# Editing a nanobody against an acyl carrier protein

The target is the Act minimal PKS acyl carrier protein from Actinomycetes.

Target sequence: MSSISFDDLKAVIGRCIGEADGQEITEGDLGTSFSDLGYDSLAVLEIASQLQREYGLKIPDEAIESMESPQAVLDYVNTSLAAV

Starting nanobody, numbered sequentially along the chain: EVQLVESGGGVVQPGGSLRLSCAASGFTADIAVMYWYRQAAGIERELIASITSDGSTFYVDSVKGRFTISRDNSENTMYLQMNSLRAEDTGLYYCAALTVSVEDGIVELNFYWGQGTLVTVSS

The two are predicted to dock like this:
């Protein structure tokens, strides 16, 4: 596997957190901070944890802090997958 | 020592243009993605554009068509051409970089921030 899509990320987020109040991310949200999207730091940690499990990745704690937006998450995963 | 150094910020009139630069030095790992973030007063830092080492770009809607990100991999330098500037573009502009290295089959990713360059759009 060489990359994941926005839809793949959306599905992971949905599995980790669920979609409360009809909230789900769109491609227009890729640059929006997780905080502005309504996700707290525990939610971001769970998303990162799920990605590590599904794709066999290791994401350092410092990198998780820099995952400010869904685009940053896609970049991390896709960069890691391309390096393998 | 790893550094990201922004330059090109300044004061400009609405409708004007600026070109920001970000010079990366001291990196031994490959720089996979470079980013521009913006922070206005009282707001959290937001991603506005990014570019991969193979040239793929991302822009948030608020800057599409006005801002152009580019990258010179041979110089490890990234640029942001900002046209049609508006008052709401005022803020501190940060460069950031995602690096990748592989040692003994282990992938290591790291993320680095610059110090920022101030852009003020005012009449």
């Amino acid at each position: 596997m060489s990359s994941i899509s926005f839809d793949d990320l959306k599905a992971v987020i949905g599995r980790c957190i669920g979609e409360a109040d009809g909230q789900e991310i769109t491609e227009g949200d890729l640059g929006t901070s997780f905080s502005d999207l309504g996700y707290d730091s525990l939610a971001v940690l769970e998303i990162a944890s799920q990605l590590q499990r599904e794709y066999g990745l290791k994401i350092p704690d410092e990198a998780i802090e820099s995952m400010e937006s869904p685009q940053a998450v896609l970049d991390y995963v896709n960069t890691s997958l391309a390096a393998v | 020592e790893v550094q990201l150094v922004e330059s090109g910020g300044g004061v400009v009139q609405p409708g004007g243009s600026l070109r920001l630069s970000c010079a990366a030095s001291g990196f031994t790992a490959d720089i996979a993605v470079m980013y521009w973030y913006r922070q206005a007063a009282g707001i959290e830092r937001e991603l506005i554009a990014s570019i991969t080492s193979d040239g793929s770009t991302f822009y948030v809607d608020s800057v599409k068509g006005r801002f152009t990100i580019s990258r010179d991999n041979s110089e490890n330098t990234m640029y942001l051409q900002m046209n049609s500037l508006r008052a709401e573009d005022t803020g501190l502009y940060y460069c950031a970089a995602l690096t990748v290295s592989v040692e003994d089959g282990i992938v290591e990713l790291n993320f680095y921030w610059g110090q920022g360059t101030l852009v003020t759009v005012s009449s």

All structures and binding effects described here are computed predictions, not laboratory measurements.

## CDR1, CDR3 and the target's last helix

What happens with Tyr35→Phe and Val107→Leu, given that the binder's Tyr35 hydrogen-bonds to target Asp75 and its Val107 rests on target Ser80 and Ala83? The pair scores far below the starting design, our first baseline, and has no reliable docked position. Losing the hydroxyl that bonds to Asp75 is a plausible cause, but this trial cannot separate the edits.

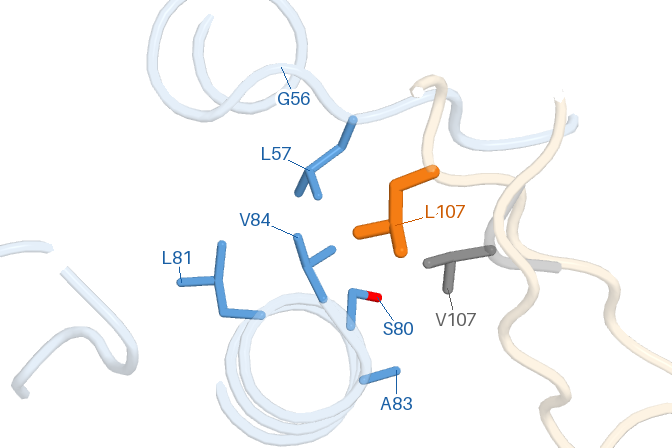
Val107→Leu near target Ser80, Ala83 and Val84, with the old side chain gray, the new one orange and target residues blue. Only one of the repeated predictions is pictured each time, with dashes for its possible hydrogen bonds; the discussion ignores those that don't recur across predictions.

What about Val107→Glu alone, putting an acid where valine meets target Ser80 and Ala83? This is expected to enhance affinity, and it becomes the baseline. Glu107 hydrogen-bonds to Ser80, while binder Phe111 gains contact with target Ala72. A polar partner may suit the serine hydroxyl better than valine does.

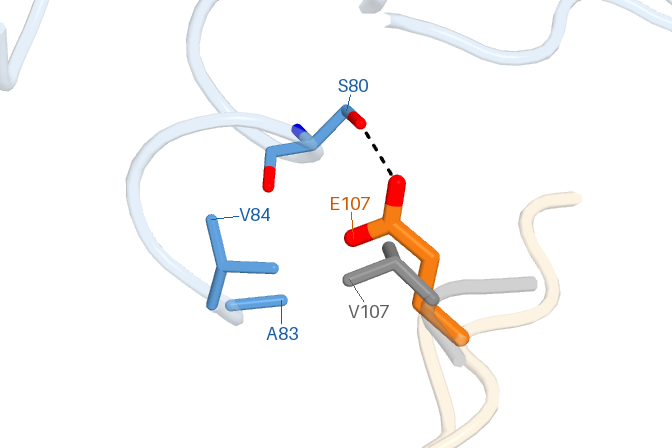
Val107→Glu beside target Ser80, Ala83 and Val84.

Does charge suit nearby Leu109→Arg, where the leucine lies against target Tyr76, Thr79 and Ser80? The variant scores far below the baseline and cannot be placed with confidence. Leucine probably covers this helix surface in a way that a long, charged side chain, costly to strip of water, cannot.

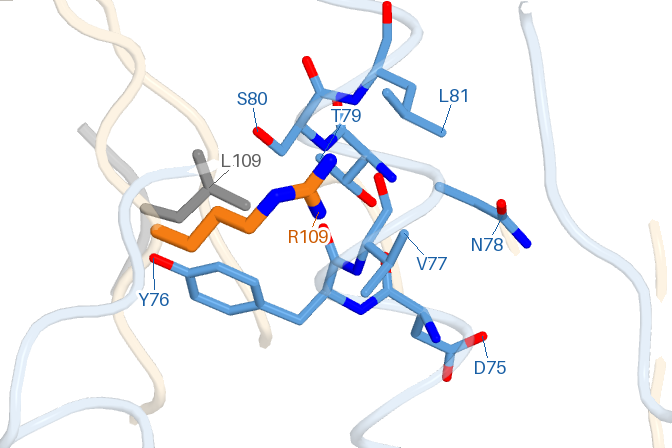
Leu109→Arg overlaid on the baseline pose, near target Tyr76, Thr79 and Ser80.

## CDR2 and the surrounding loops

How do Val33→Ile and Phe58→Tyr fare, when the valine touches target Asp75 and the phenylalanine meets target Leu30, Gly31 and Gln71? Together they are expected to reduce affinity sharply, and no convincing complex forms. Either the extra carbon or the new hydroxyl could disturb a close fit.

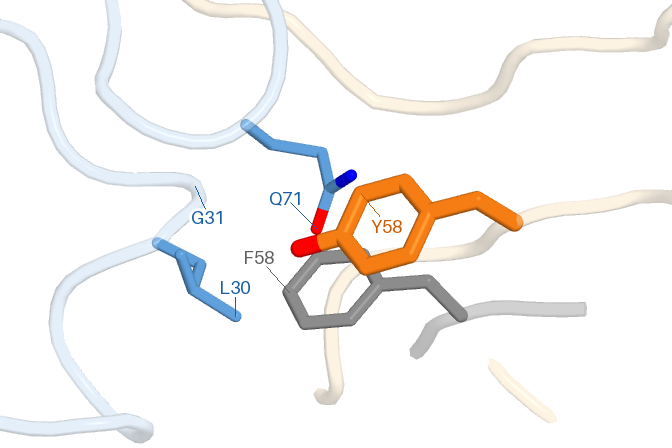
Phe58→Tyr beside target Leu30, Gly31 and Gln71.

Can Thr52→Ser matter, when this binder threonine makes no lasting contact with the target? It scores above the baseline and is carried forward. Ser52 makes no steady contact either, but binder Val102 now touches target Ala83, binder Phe111 reaches target Ala63, and binder Trp113 hydrogen-bonds to target Ser66. Any benefit seems indirect, perhaps through a shift in how the loops settle.

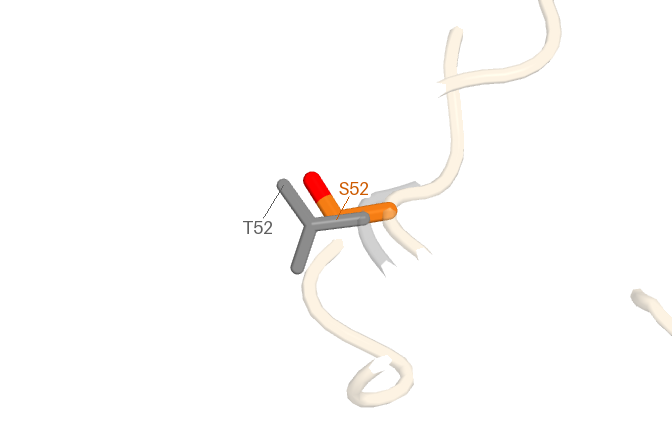
Thr52→Ser, with no target residue close enough to draw.

Could Tyr35→His take over the tyrosine's packing and hydrogen bond with target Asp75? The edit is expected to reduce affinity greatly, leaving the binding position uncertain. Histidine can donate a hydrogen bond, but it is shorter and may not reach the carboxylate.

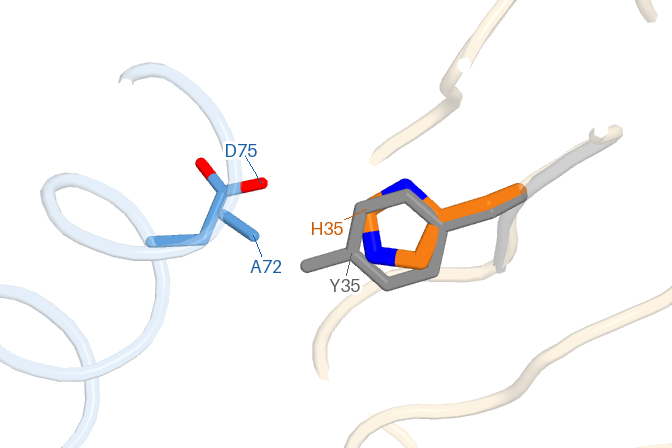
Tyr35→His overlaid on the baseline pose, near target Ala72 and Asp75.

What follows from Ala32→Ser with Phe111→Arg, where the alanine grazes target Thr79 and the ring sits among target Ala63, Ser66, Met67 and Tyr76? The design scores far below the baseline, with no dependable pose. Putting a charge into that largely nonpolar patch is the likelier problem, though the serine may contribute.

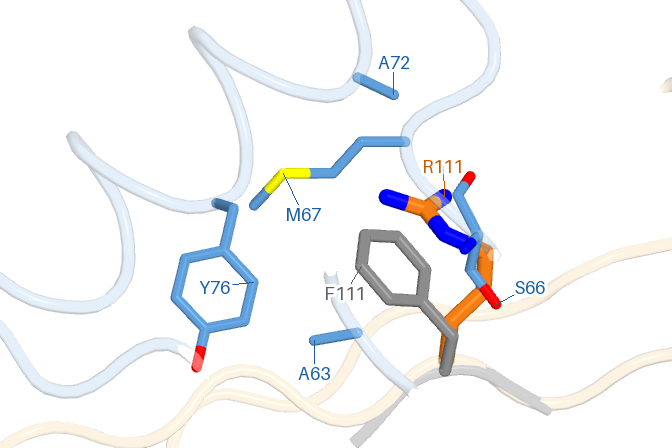
Phe111→Arg overlaid on the baseline pose, among target Ala63, Ser66, Met67, Ala72 and Tyr76.

What do Ser53→Ala and Glu107→Ala do, when the serine has no steady target partner and the glutamate bonds to target Ser80 and touches Ala83? They are expected to enhance affinity, and both join the baseline. Ala53 still lacks a steady contact, and Ala107 only brushes target Ala83 and Val84. Binder Glu44 now rests against target Asp36, while binder Trp113 loses its bond to target Ser66. The glutamate's hydrogen bond appears dispensable, but the contacts do not explain the gain or assign it to either edit.

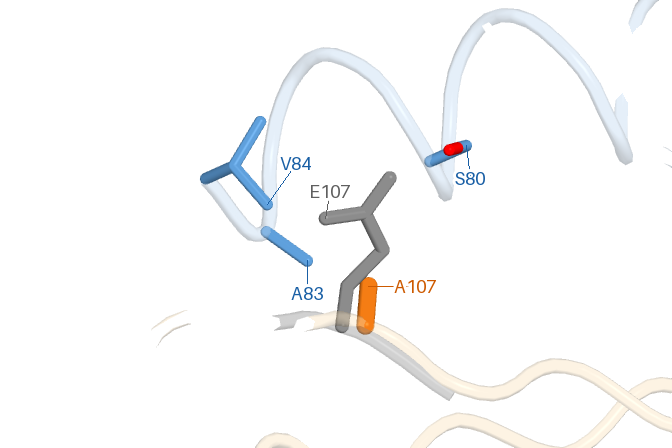
Glu107→Ala near target Ser80, Ala83 and Val84.

## Around target Asp75

Is there room for Val33→Tyr where the valine leans on target Asp75? The variant scores below the baseline. Tyr33 still touches Asp75 but finds no new partner, so the ring may add bulk without improving the fit.

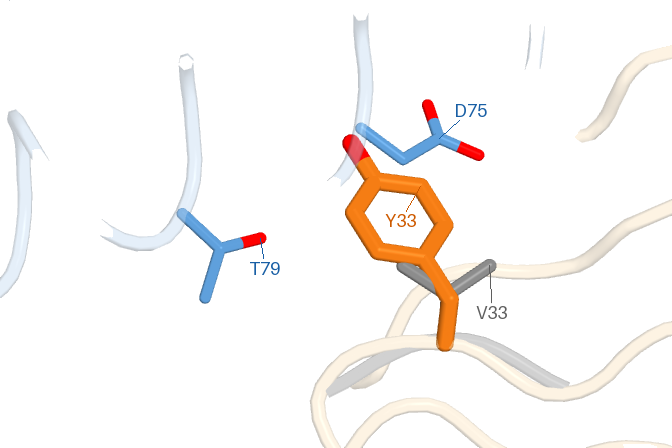
Val33→Tyr beside target Asp75 and Thr79.

How about Ala32→Gly with Leu98→Asp, replacing a methyl on target Thr79 and a leucine on target Asp75 and Tyr76? This pair is expected to reduce affinity severely, and the binder finds no clear seat. An acid beside Asp75 would probably be repelled, and glycine could also loosen CDR1.

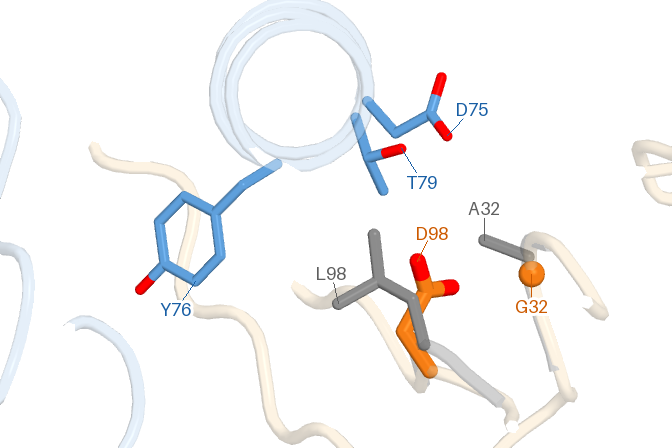
Leu98→Asp and Ala32→Gly overlaid on the baseline pose, near target Asp75, Tyr76 and Thr79.

Would Tyr35→Arg trade the tyrosine's hydrogen bond to target Asp75 for a salt bridge? It scores far below the baseline, and no trustworthy pose emerges. Opposite charge is apparently not enough; the rigid ring may be needed both to pack and to aim the bonding group.

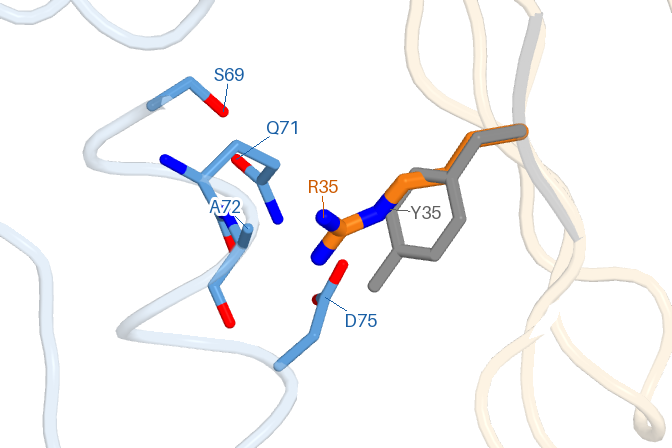
Tyr35→Arg overlaid on the baseline pose, near target Gln71, Ala72 and Asp75.

What if Asp30→Ser, at a binder position with no steady contact, accompanies Val33→Ile, where the valine touches target Asp75? The combination scores far below the baseline. Ser30 stays uninvolved, Ile33 touches target Thr79 as well as Asp75, and binder Phe111 loses target Met67. Isoleucine may nudge the binder out of position, but both of its trials include another edit, so its role is unresolved.

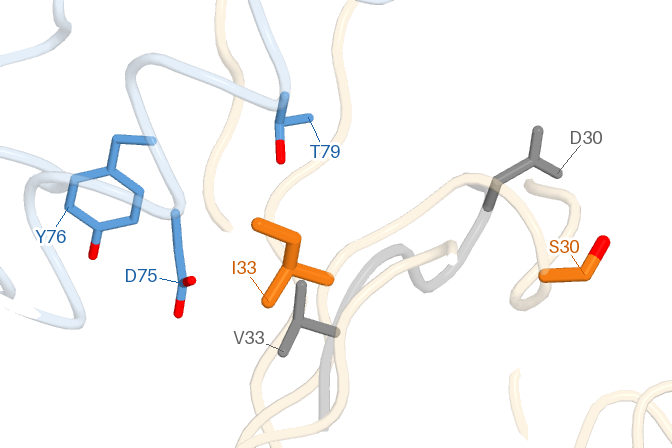
Val33→Ile and Asp30→Ser, with target Asp75, Tyr76 and Thr79.

## Along the helix from target Asp75 to Ala83

How does Val100→His fare where the valine rests on target Thr79? It is expected to reduce affinity greatly, and the complex is too uncertain to read. The larger, more polar ring may fit the threonine less well than a compact aliphatic group.

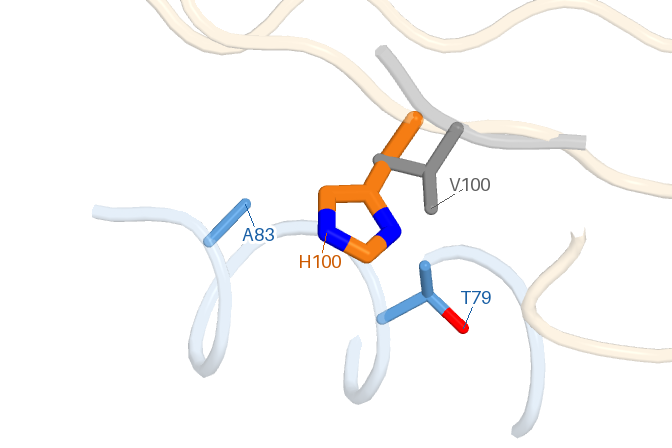
Val100→His near target Thr79 and Ala83.

What does Val102→Trp make of the valine's contact with target Ala83? The result scores far below the baseline. Trp102 still touches only Ala83, while target Thr79 loses binder Val100 and gains binder Leu98. The bulky indole may rearrange CDR3 without finding more surface to cover.

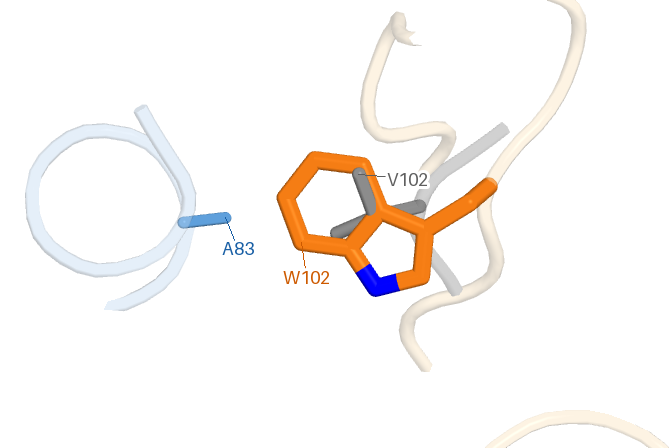
Val102→Trp beside target Ala83.

What does Tyr35→Phe do alone, keeping the ring but removing the hydroxyl bonded to target Asp75? It is expected to reduce affinity sharply, with no well-defined pose. This isolates the hydroxyl, suggests that its hydrogen bond anchors the interface, and could account for the first trial's outcome.

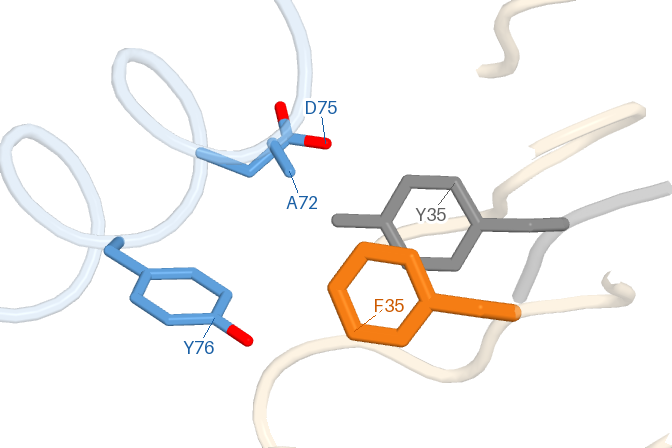
Tyr35→Phe near target Ala72, Asp75 and Tyr76.

## The patch around target Tyr76

How do two larger aromatics, Leu98→Tyr and Val102→Trp, compare with leucine on target Asp75 and Tyr76 and valine on target Ala83? They score far below the baseline and yield no reliable complex. Tyrosine may crowd the helix, but Val102→Trp already does badly alone, so little can be concluded about position 98.

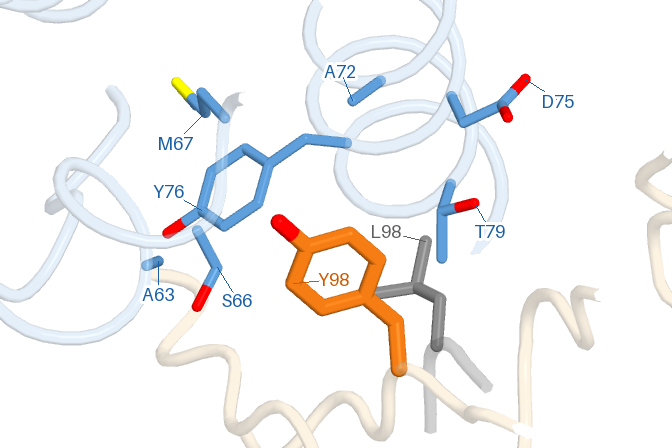
Leu98→Tyr near target Met67, Ala72, Asp75 and Tyr76.

Can Phe111→Ile stand in for the ring that touches target Ser66, Met67, Ala72 and Tyr76? The edit is expected to reduce affinity. Ile111 keeps only Ser66; binder Glu44 also leaves target Asp36, and binder Leu47 loses its backbone hydrogen bond to target Gly31. Spanning this patch seems to take a broad ring as well as nonpolar character.

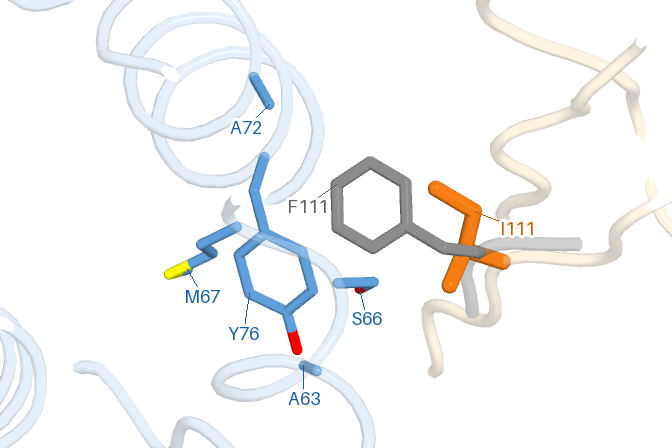
Phe111→Ile among target Ala63, Ser66, Met67, Ala72 and Tyr76.

## The whole interface

The best design carries Thr52→Ser, Ser53→Ala and Val107→Ala, the last by way of glutamate. It scores far above the start, and its interface is predicted with moderate confidence.

Its sequence: EVQLVESGGGVVQPGGSLRLSCAASGFTADIAVMYWYRQAAGIERELIASISADGSTFYVDSVKGRFTISRDNSENTMYLQMNSLRAEDTGLYYCAALTVSVEDGIAELNFYWGQGTLVTVSS

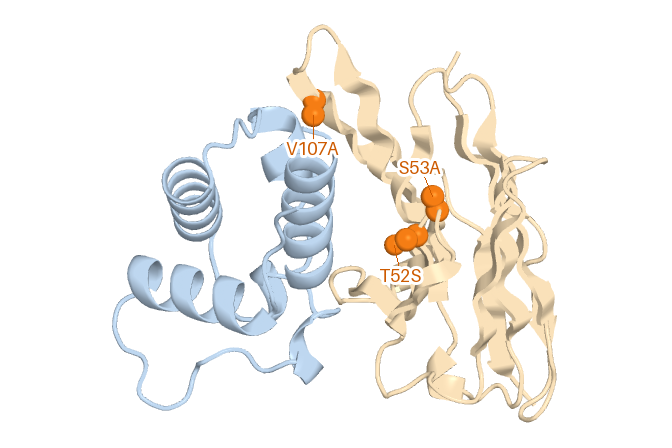
The final complex, with the target pale blue, the binder pale orange and side chains that differ from the start as orange spheres.

The predictions favor a binder with Tyr35 hydrogen-bonded to target Asp75; phenylalanine, histidine and arginine all fall far short there. Along the same target helix they favor small or medium nonpolar side chains, supplied by binder Ala32, Val33, Leu98, Val100, Val102 and Leu109, with the aromatic Phe111 spanning target Ser66, Met67, Ala72 and Tyr76. Binder Phe58 and Leu47 cover the area around target Gln71, and binder Arg45 forms a salt bridge with target Glu68, though no trial isolates these contacts.

At the margins, the predictions favor small residues at binder positions 52, 53 and 107. They disfavor bulky rings at 33, 100 and 102, arginine at 109 and, on the weaker evidence of paired edits, charges at 98 and 111.